Side-chain swaps in a minibinder against YahA

The target was YahA from Enterobacteriaceae: MENHAKFVATEILNQLGGNRFIAMTGAKNFACFDENGESGLCFRLPSNFAMKGINLVKIKLTFSDTYLVTFSRVRGATVKEISKFDNIYCDQLECLFNEQTGLATRL

The starting binder was: MSERKKRKMKELIKELRENVEVLAVDFDPEYEVTEVWVDSKDVSLAKEIVKKRGAKYLAYTTLIIARFDN

A model of the two together, with the target as the first chain:
Amino acid sequence: MENHAKFVATEILNQLGGNRFIAMTGAKNFACFDENGESGLCFRLPSNFAMKGINLVKIKLTFSDTYLVTFSRVRGATVKEISKFDNIYCDQLECLFNEQTGLATRL
Amino acid sequence: MSERKKRKMKELIKELRENVEVLAVDFDPEYEVTEVWVDSKDVSLAKEIVKKRGAKYLAYTTLIIARFDN
């Protein structure tokens, strides 16, 4: 199970663009997680980079083999959910991220 | 942040690093909170350590946000 969560998280990052994504967005603090058998990737964006103060992103591979993507704002000890999208396929991740954050992921 | 709170935070982070896999630590001076990212297997133990040390905290997946009140 531990290796599965790492595998899923790595696959998500690759689907977002890997090192290009990191360079373009400043994304950091990547962590894999597992929630009752559904694994995913969570990471930070630099404060005040994205629209609506979005600075925390969570992408979970659900049992339906689609992603649940949550965009949040962390300020101090408060996490506020800004938006959440279910039934997202891997080829939609980059576009969804761009639309919600306003950050370019490609040159 | 007071010297007492700085010392408590330093001791908390030290204990976390000794007992869990810490992936990242970021301090927010505006809110005087520390963000600690831990490996998913360690979230429960990290919460126990933070609570034992008397910090207030919020947990969001593998992110733990901690602060000490006066």
């Amino acid at each position: 199970m531990e290796n599965h969560a790492k595998f899923v998280a790595t696959e998500i990052l690759n689907q977002l663009g890997g090192n290009r994504f990191i360079a373009m967005t400043g994304a950091k603090n990547f962590a894999c997680f597992d929630e009752n058998g559904e694994s995913g990737l969570c990471f930070r964006l630099p404060s005040n980079f994205a629209m609506k103060g979005i600075n925390l992103v969570k992408i979970k591979l659900t049992f339906s083999d689609t992603y649940l993507v949550t965009f949040s704002r962390v300020r101090g000890a408060t996490v506020k959910e800004i938006s959440k999208f279910d039934n997202i396929y891997c080829d939609q991740l980059e576009c969804l991220f761009n639309e919600q954050t306003g950050l370019a992921t490609r040159l | 942040m007071s010297e007492r709170k700085k010392r408590k935070m330093k001791e908390l982070i030290k204990e976390l690093r000794e007992n869990v896999e810490v992936l990242a630590v970021d301090f927010d001076p505006e809110y005087e909170v520390t963000e600690v990212w831990v490996d998913s297997k360690d979230v429960s133990l990290a919460k126990e350590i933070v609570k034992k040390r008397g910090a207030k905290y919020l947990a969001y997946t593998t992110l733990i946000i901690a602060r000490f009140d006066n």

All structures and binding effects described here are computed estimates that await experimental confirmation.

Carrying V33→I/E35→M, the binder was predicted to attach far less firmly than the starting design. Binder V33 had rested on target G76, and binder E35 had formed a salt bridge with target R44. Methionine cannot pair with that positive charge, a plausible cause, although the variant had no reliable pose and neither swap was isolated.

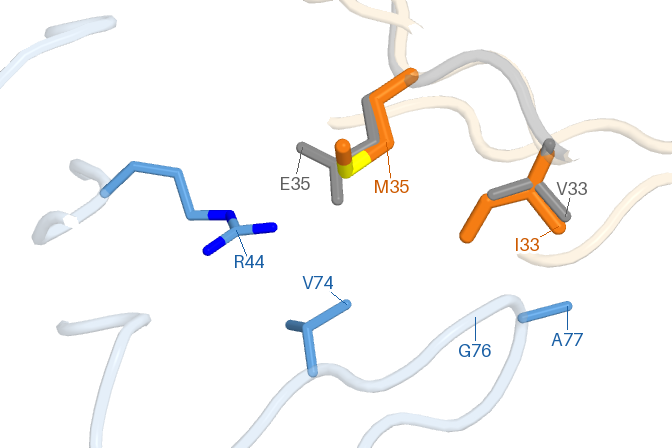
V33→I/E35→M overlaid on the earlier pose, with old side chains gray, new ones orange, and target R44, V74, G76 and A77 blue. Throughout, dashed lines are the polar contacts of just the one model drawn; the discussion ignores those that don't recur across predictions.

Introducing T61→S/T62→I decreased the predicted affinity. In this binder loop, S61 kept contact with target K58 and added a hydrogen bond to target E35, while position 62 moved from target A31 to F33. Binder W37, Y60 and L63 each lost some packing, suggesting that the altered loop unsettled the neighboring strands.

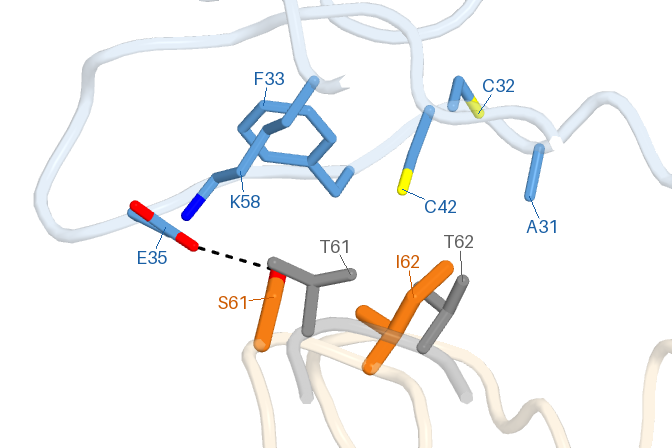
T61→S/T62→I beside target A31, F33, E35 and K58.

With W37→F/S40→V, the modelled association deteriorated sharply, and no dependable pose emerged. On the binder's second strand, W37 had spanned target N29, C42, F43, R44 and L56, whereas binder S40 only grazed target C32 and F33. Shrinking the broad tryptophan ring therefore seemed the likelier cause.

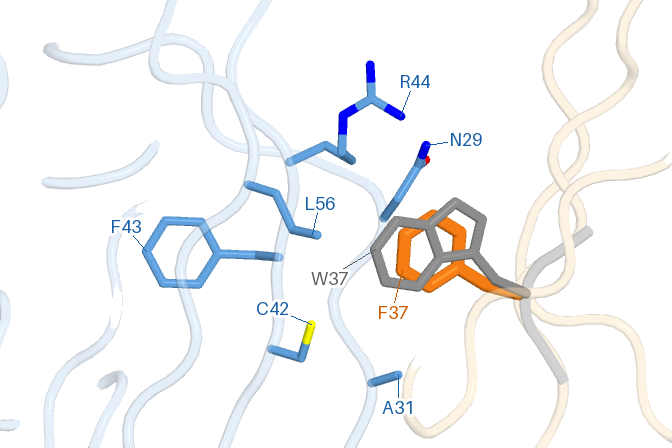
W37→F among target N29, C42, F43, R44 and L56.

The predicted affinity conferred by V36→I/R67→Y far exceeded that of the starting design, and both swaps were carried forward. On the binder's fourth strand, R67 had made no lasting target contact, but Y67 lay against target A77. The ring may have extended the nonpolar interface. Binder position 36 stayed clear of the target, though isoleucine could have helped by stabilizing its strand.

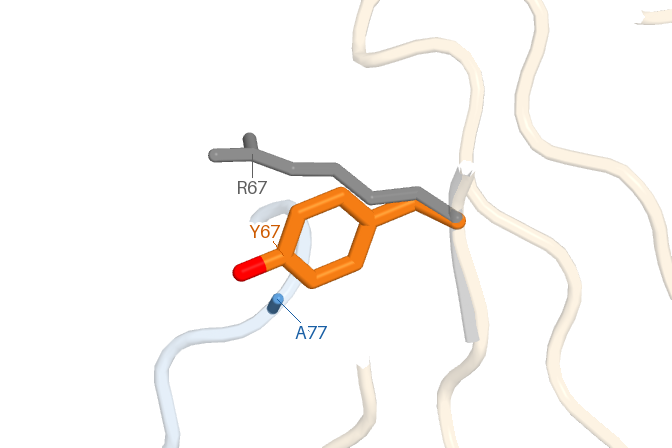
R67→Y beside target A77.

Carrying E11→K/T62→N, the binder was expected to attach more firmly than the best design so far, and both swaps were kept. Binder N62 retained the contact with target A31 and added a hydrogen bond to the backbone of target C32. Its neighbor T61 gained packing against target F33 and C42 and a hydrogen bond to target K58, suggesting a better seated loop. Position 11, in the binder's first helix, made no steady contact before or after, and its share remained unknown.

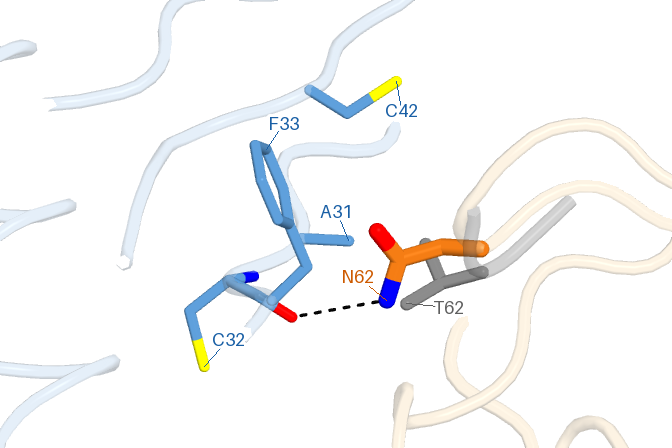
T62→N with target A31, C32, F33 and C42.

Introducing A24→T/V33→T lowered the computed affinity. On the binder's first strand, T24 added a hydrogen bond to target N29, but adjacent L23 lost its contact with target A31. Binder T33 met target G76 as valine had, and binder Y31 gained contact with target R75. The new contacts may not have repaid the lost packing and the cost of burying hydroxyl groups.

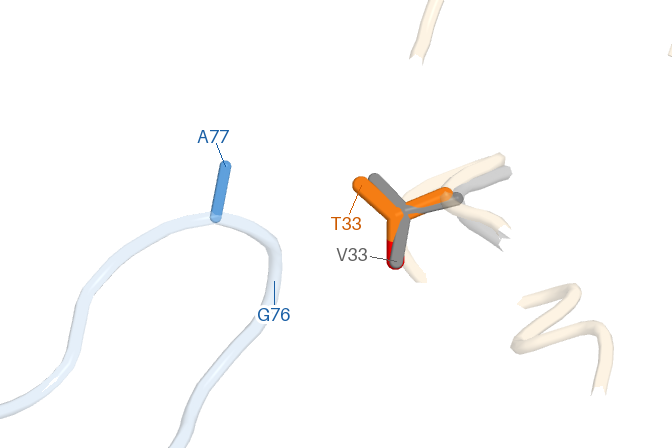
V33→T near target G76 and A77.

With D28→N, the predicted association seemed to hold, and the swap was not adopted. Binder D28, on the first strand, had only brushed target G76, and N28 made no persistent contact. The charge at this peripheral position appeared to matter little.

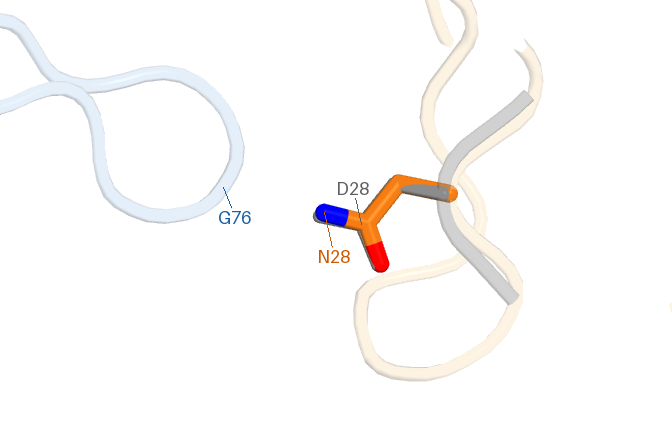
D28→N near target G76.

The affinity computed for D26→P/L63→P trailed far behind that of the best design so far. Binder D26 had hydrogen-bonded to target N29, and binder L63 had leaned on target L56, but the variant could not be placed with confidence. Both positions lay in strands, where proline's constrained backbone and missing amide hydrogen probably disrupted the sheet.

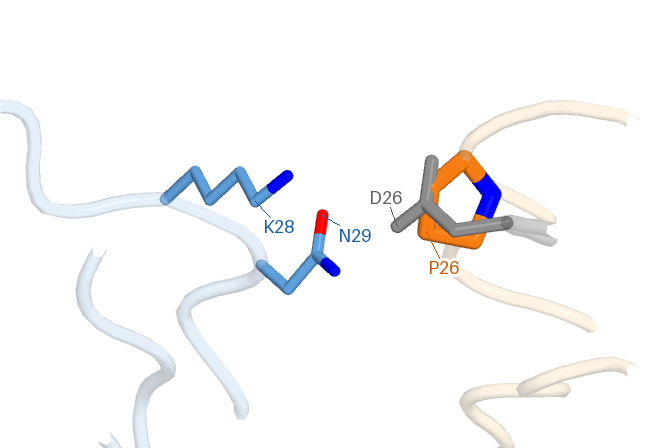
D26→P overlaid on the earlier pose, beside target K28 and N29.

Carrying V50→A/Y60→V, the binder was predicted to hold the target less firmly. Y60, on its third strand, had covered target L56, K58 and V79. The shorter valine no longer reached K58, and binder T61 also lost its packing there. Reduced reach was a plausible explanation, though trimming binder V50, which had no steady target contact, might also have loosened the second helix.

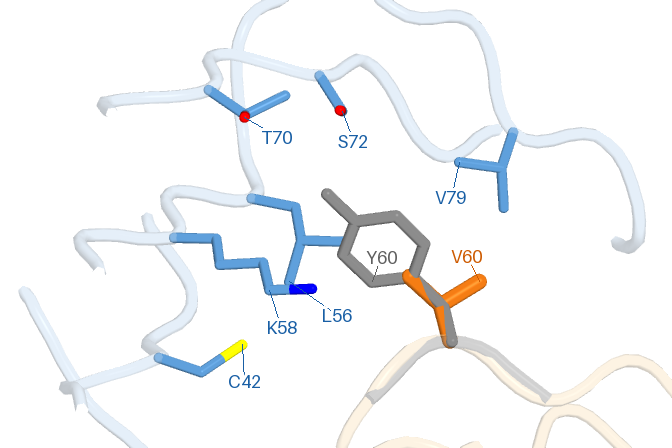
Y60→V facing target L56, K58 and V79.

Introducing L23→E/D26→T greatly decreased the predicted affinity. Both swaps removed interactions from the binder's first strand: E23 gave up leucine's packing on target A31, and T26 only skimmed target N29, where aspartate had made a hydrogen bond. Binder T61 also left target C42, while binder Y31 gained target R75. Either loss on the strand could have driven the decline.

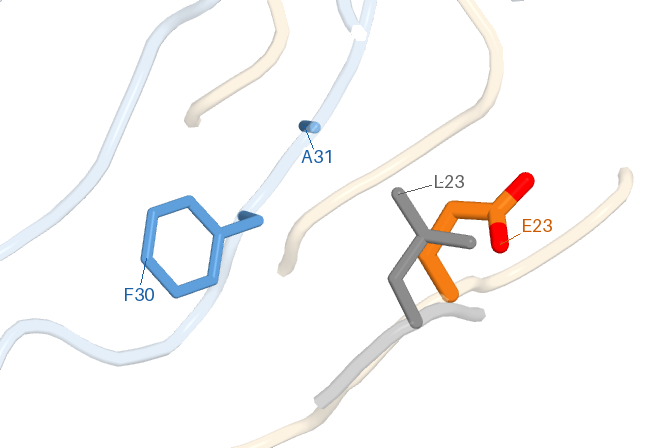
L23→E beside target F30 and A31.

With A24→L/T61→S, the modelled association deteriorated greatly. Binder L24 still touched target N29, but binder L23 lost target A31 and binder W37 lost target N29 and F43, as though leucine crowded the site. Binder S61, lacking threonine's methyl group, lost target F33 and C42 along with the hydrogen bond to target K58. New hydrogen bonds from S61 to target E35 and from binder S40 to the backbone of target D34 evidently did not compensate.

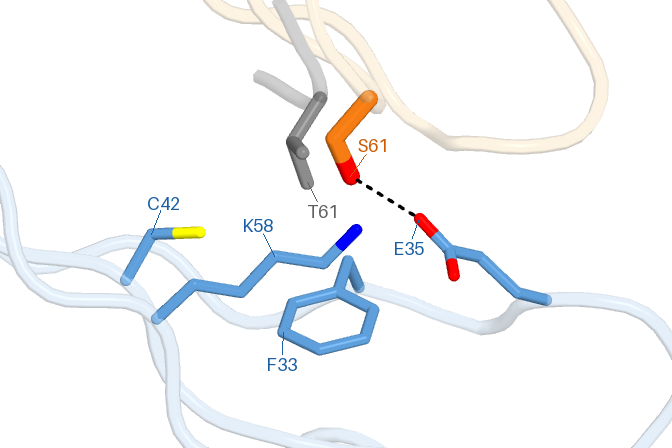
T61→S among target F33, E35, C42 and K58.

The expected affinity with D26→W/Y67→F trailed that of the best design so far. Binder W26 gave up the hydrogen bond to target N29 for a glancing contact with target R44. Binder F67 preserved the packing on target A77, which made position 26 the likelier source of the loss.

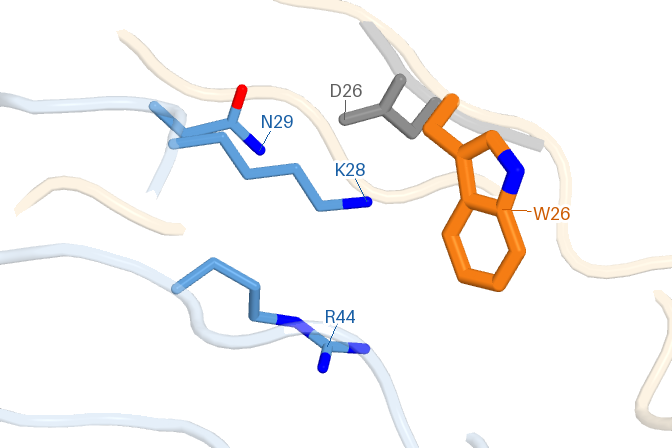
D26→W near target K28, N29 and R44.

Carrying S40→Y, the binder was predicted to attach more firmly, and the swap was carried forward. In the binder's second helix, serine had rested on target F33 alone, whereas tyrosine spread across target A5, C32, F33 and D34. This swap was made alone, so the gain belonged to it, probably because the ring covered surface beyond serine's reach.

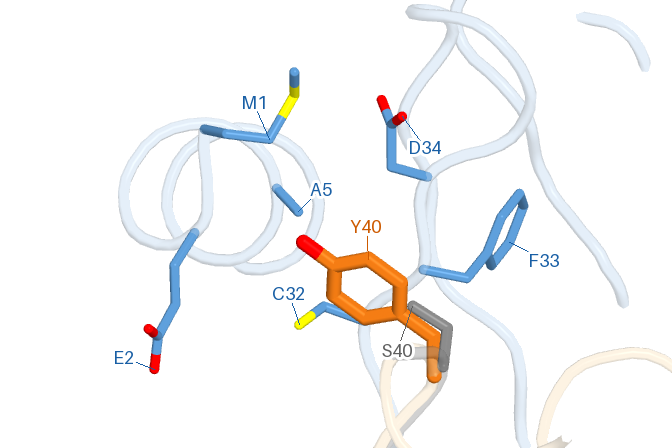
S40→Y with target A5, C32, F33 and D34.

Introducing E35→W/I65→R sharply reduced the computed affinity and left no trustworthy pose. The swaps removed binder E35's salt bridge with target R44 and put a charge on the binder's fourth strand, where I65 had lain against target A77. Either could have been costly. Both trials that replaced binder E35 ended this way, consistent with an important salt bridge, although neither tested it alone.

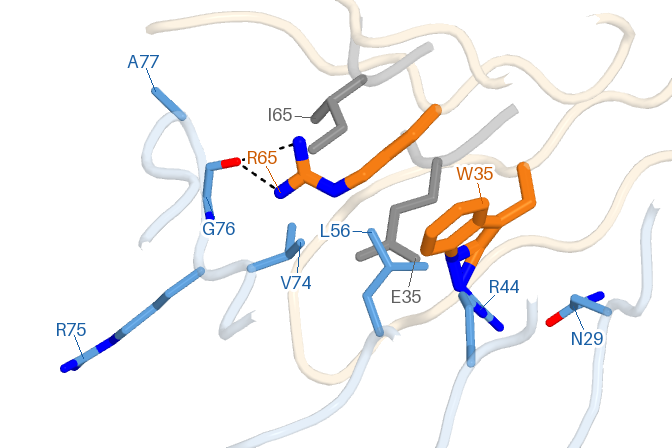
E35→W/I65→R near target R44, L56 and A77.

With A24→S/N62→F, the predicted association weakened greatly. Binder F62 touched target A31, F33 and C42 but lost the hydrogen bond to the target's C32 backbone, and binder W37 lost target C42 and F43, perhaps displaced by the new ring. Binder S24 traded packing on target N29 for a hydrogen bond. As with every replacement of A24, binder L23 came away from target A31.

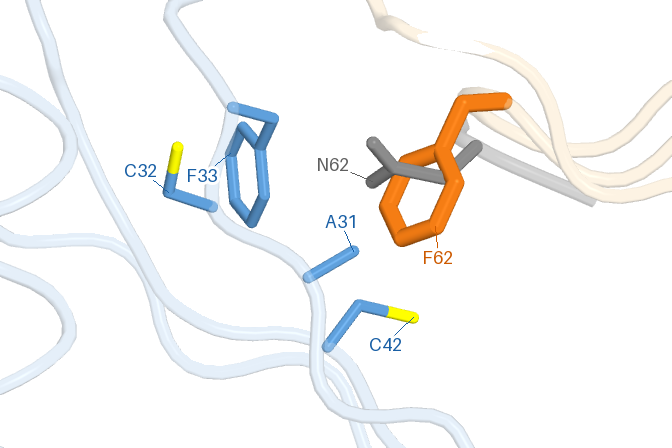
N62→F beside target A31, C32, F33 and C42.

The predicted affinity conferred by Y40→F roughly equalled that of the best design so far, and tyrosine was retained. Binder F40 covered the same target residues, A5, C32, F33 and D34, suggesting that the ring supplied the benefit and the hydroxyl added little.

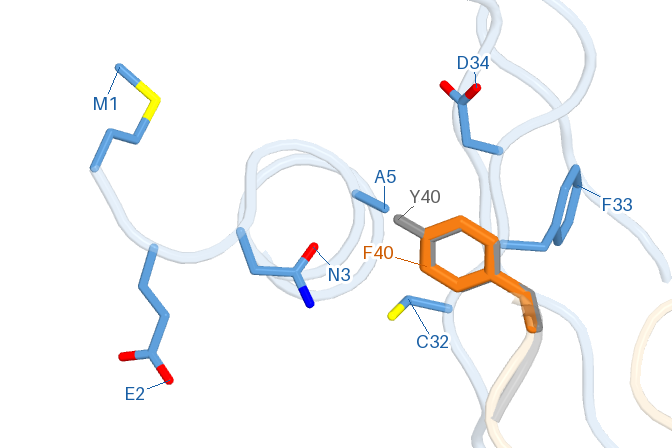
Y40→F with target A5, C32, F33 and D34.

The best design overall carried E11→K/V36→I/S40→Y/T62→N/R67→Y. Its interface was modelled with confidence, and it was predicted to bind far better than the start.

Its sequence was: MSERKKRKMKKLIKELRENVEVLAVDFDPEYEVTEIWVDYKDVSLAKEIVKKRGAKYLAYTNLIIAYFDN

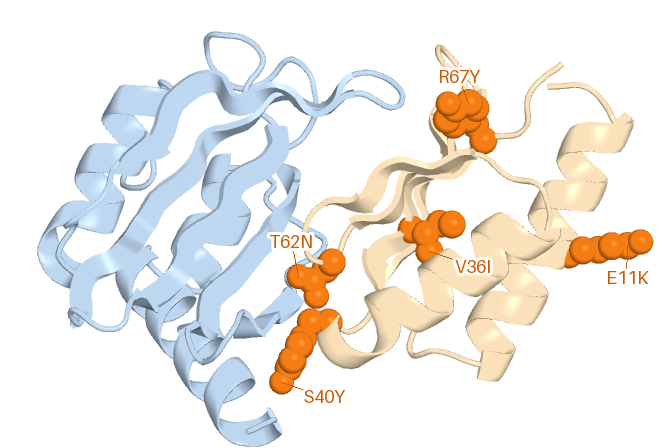
The final complex, with the target pale blue, the binder pale orange, and side chains that differ from the start as orange spheres.

The predictions favored a binder with broad aromatic side chains: W37 over target N29, C42, F43, R44 and L56, Y60 reaching target K58, and tyrosine or phenylalanine at 40 covering target A5 and C32 to D34. Nonpolar packing surrounded these, with binder L23 on target A31, V33 on target G76, L63 on target L56, and I65 and Y67 on target A77. The favored polar partners were binder E35 for target R44, D26 for target N29, T61 for target K58, and N62 for the backbone of target C32.

The predictions disfavored designs with anything larger than alanine at binder position 24, serine at 61, bulky hydrophobic residues at 62, smaller side chains at 37 or 60, charges at 23 or 65, loss of the acids at 26 or 35, or proline in the strands. Extra hydrogen bonds generally did not pay when existing packing was lost with them. Only positions 28 and 40 were varied alone, so the other preferences remained inferences from paired swaps and their contacts.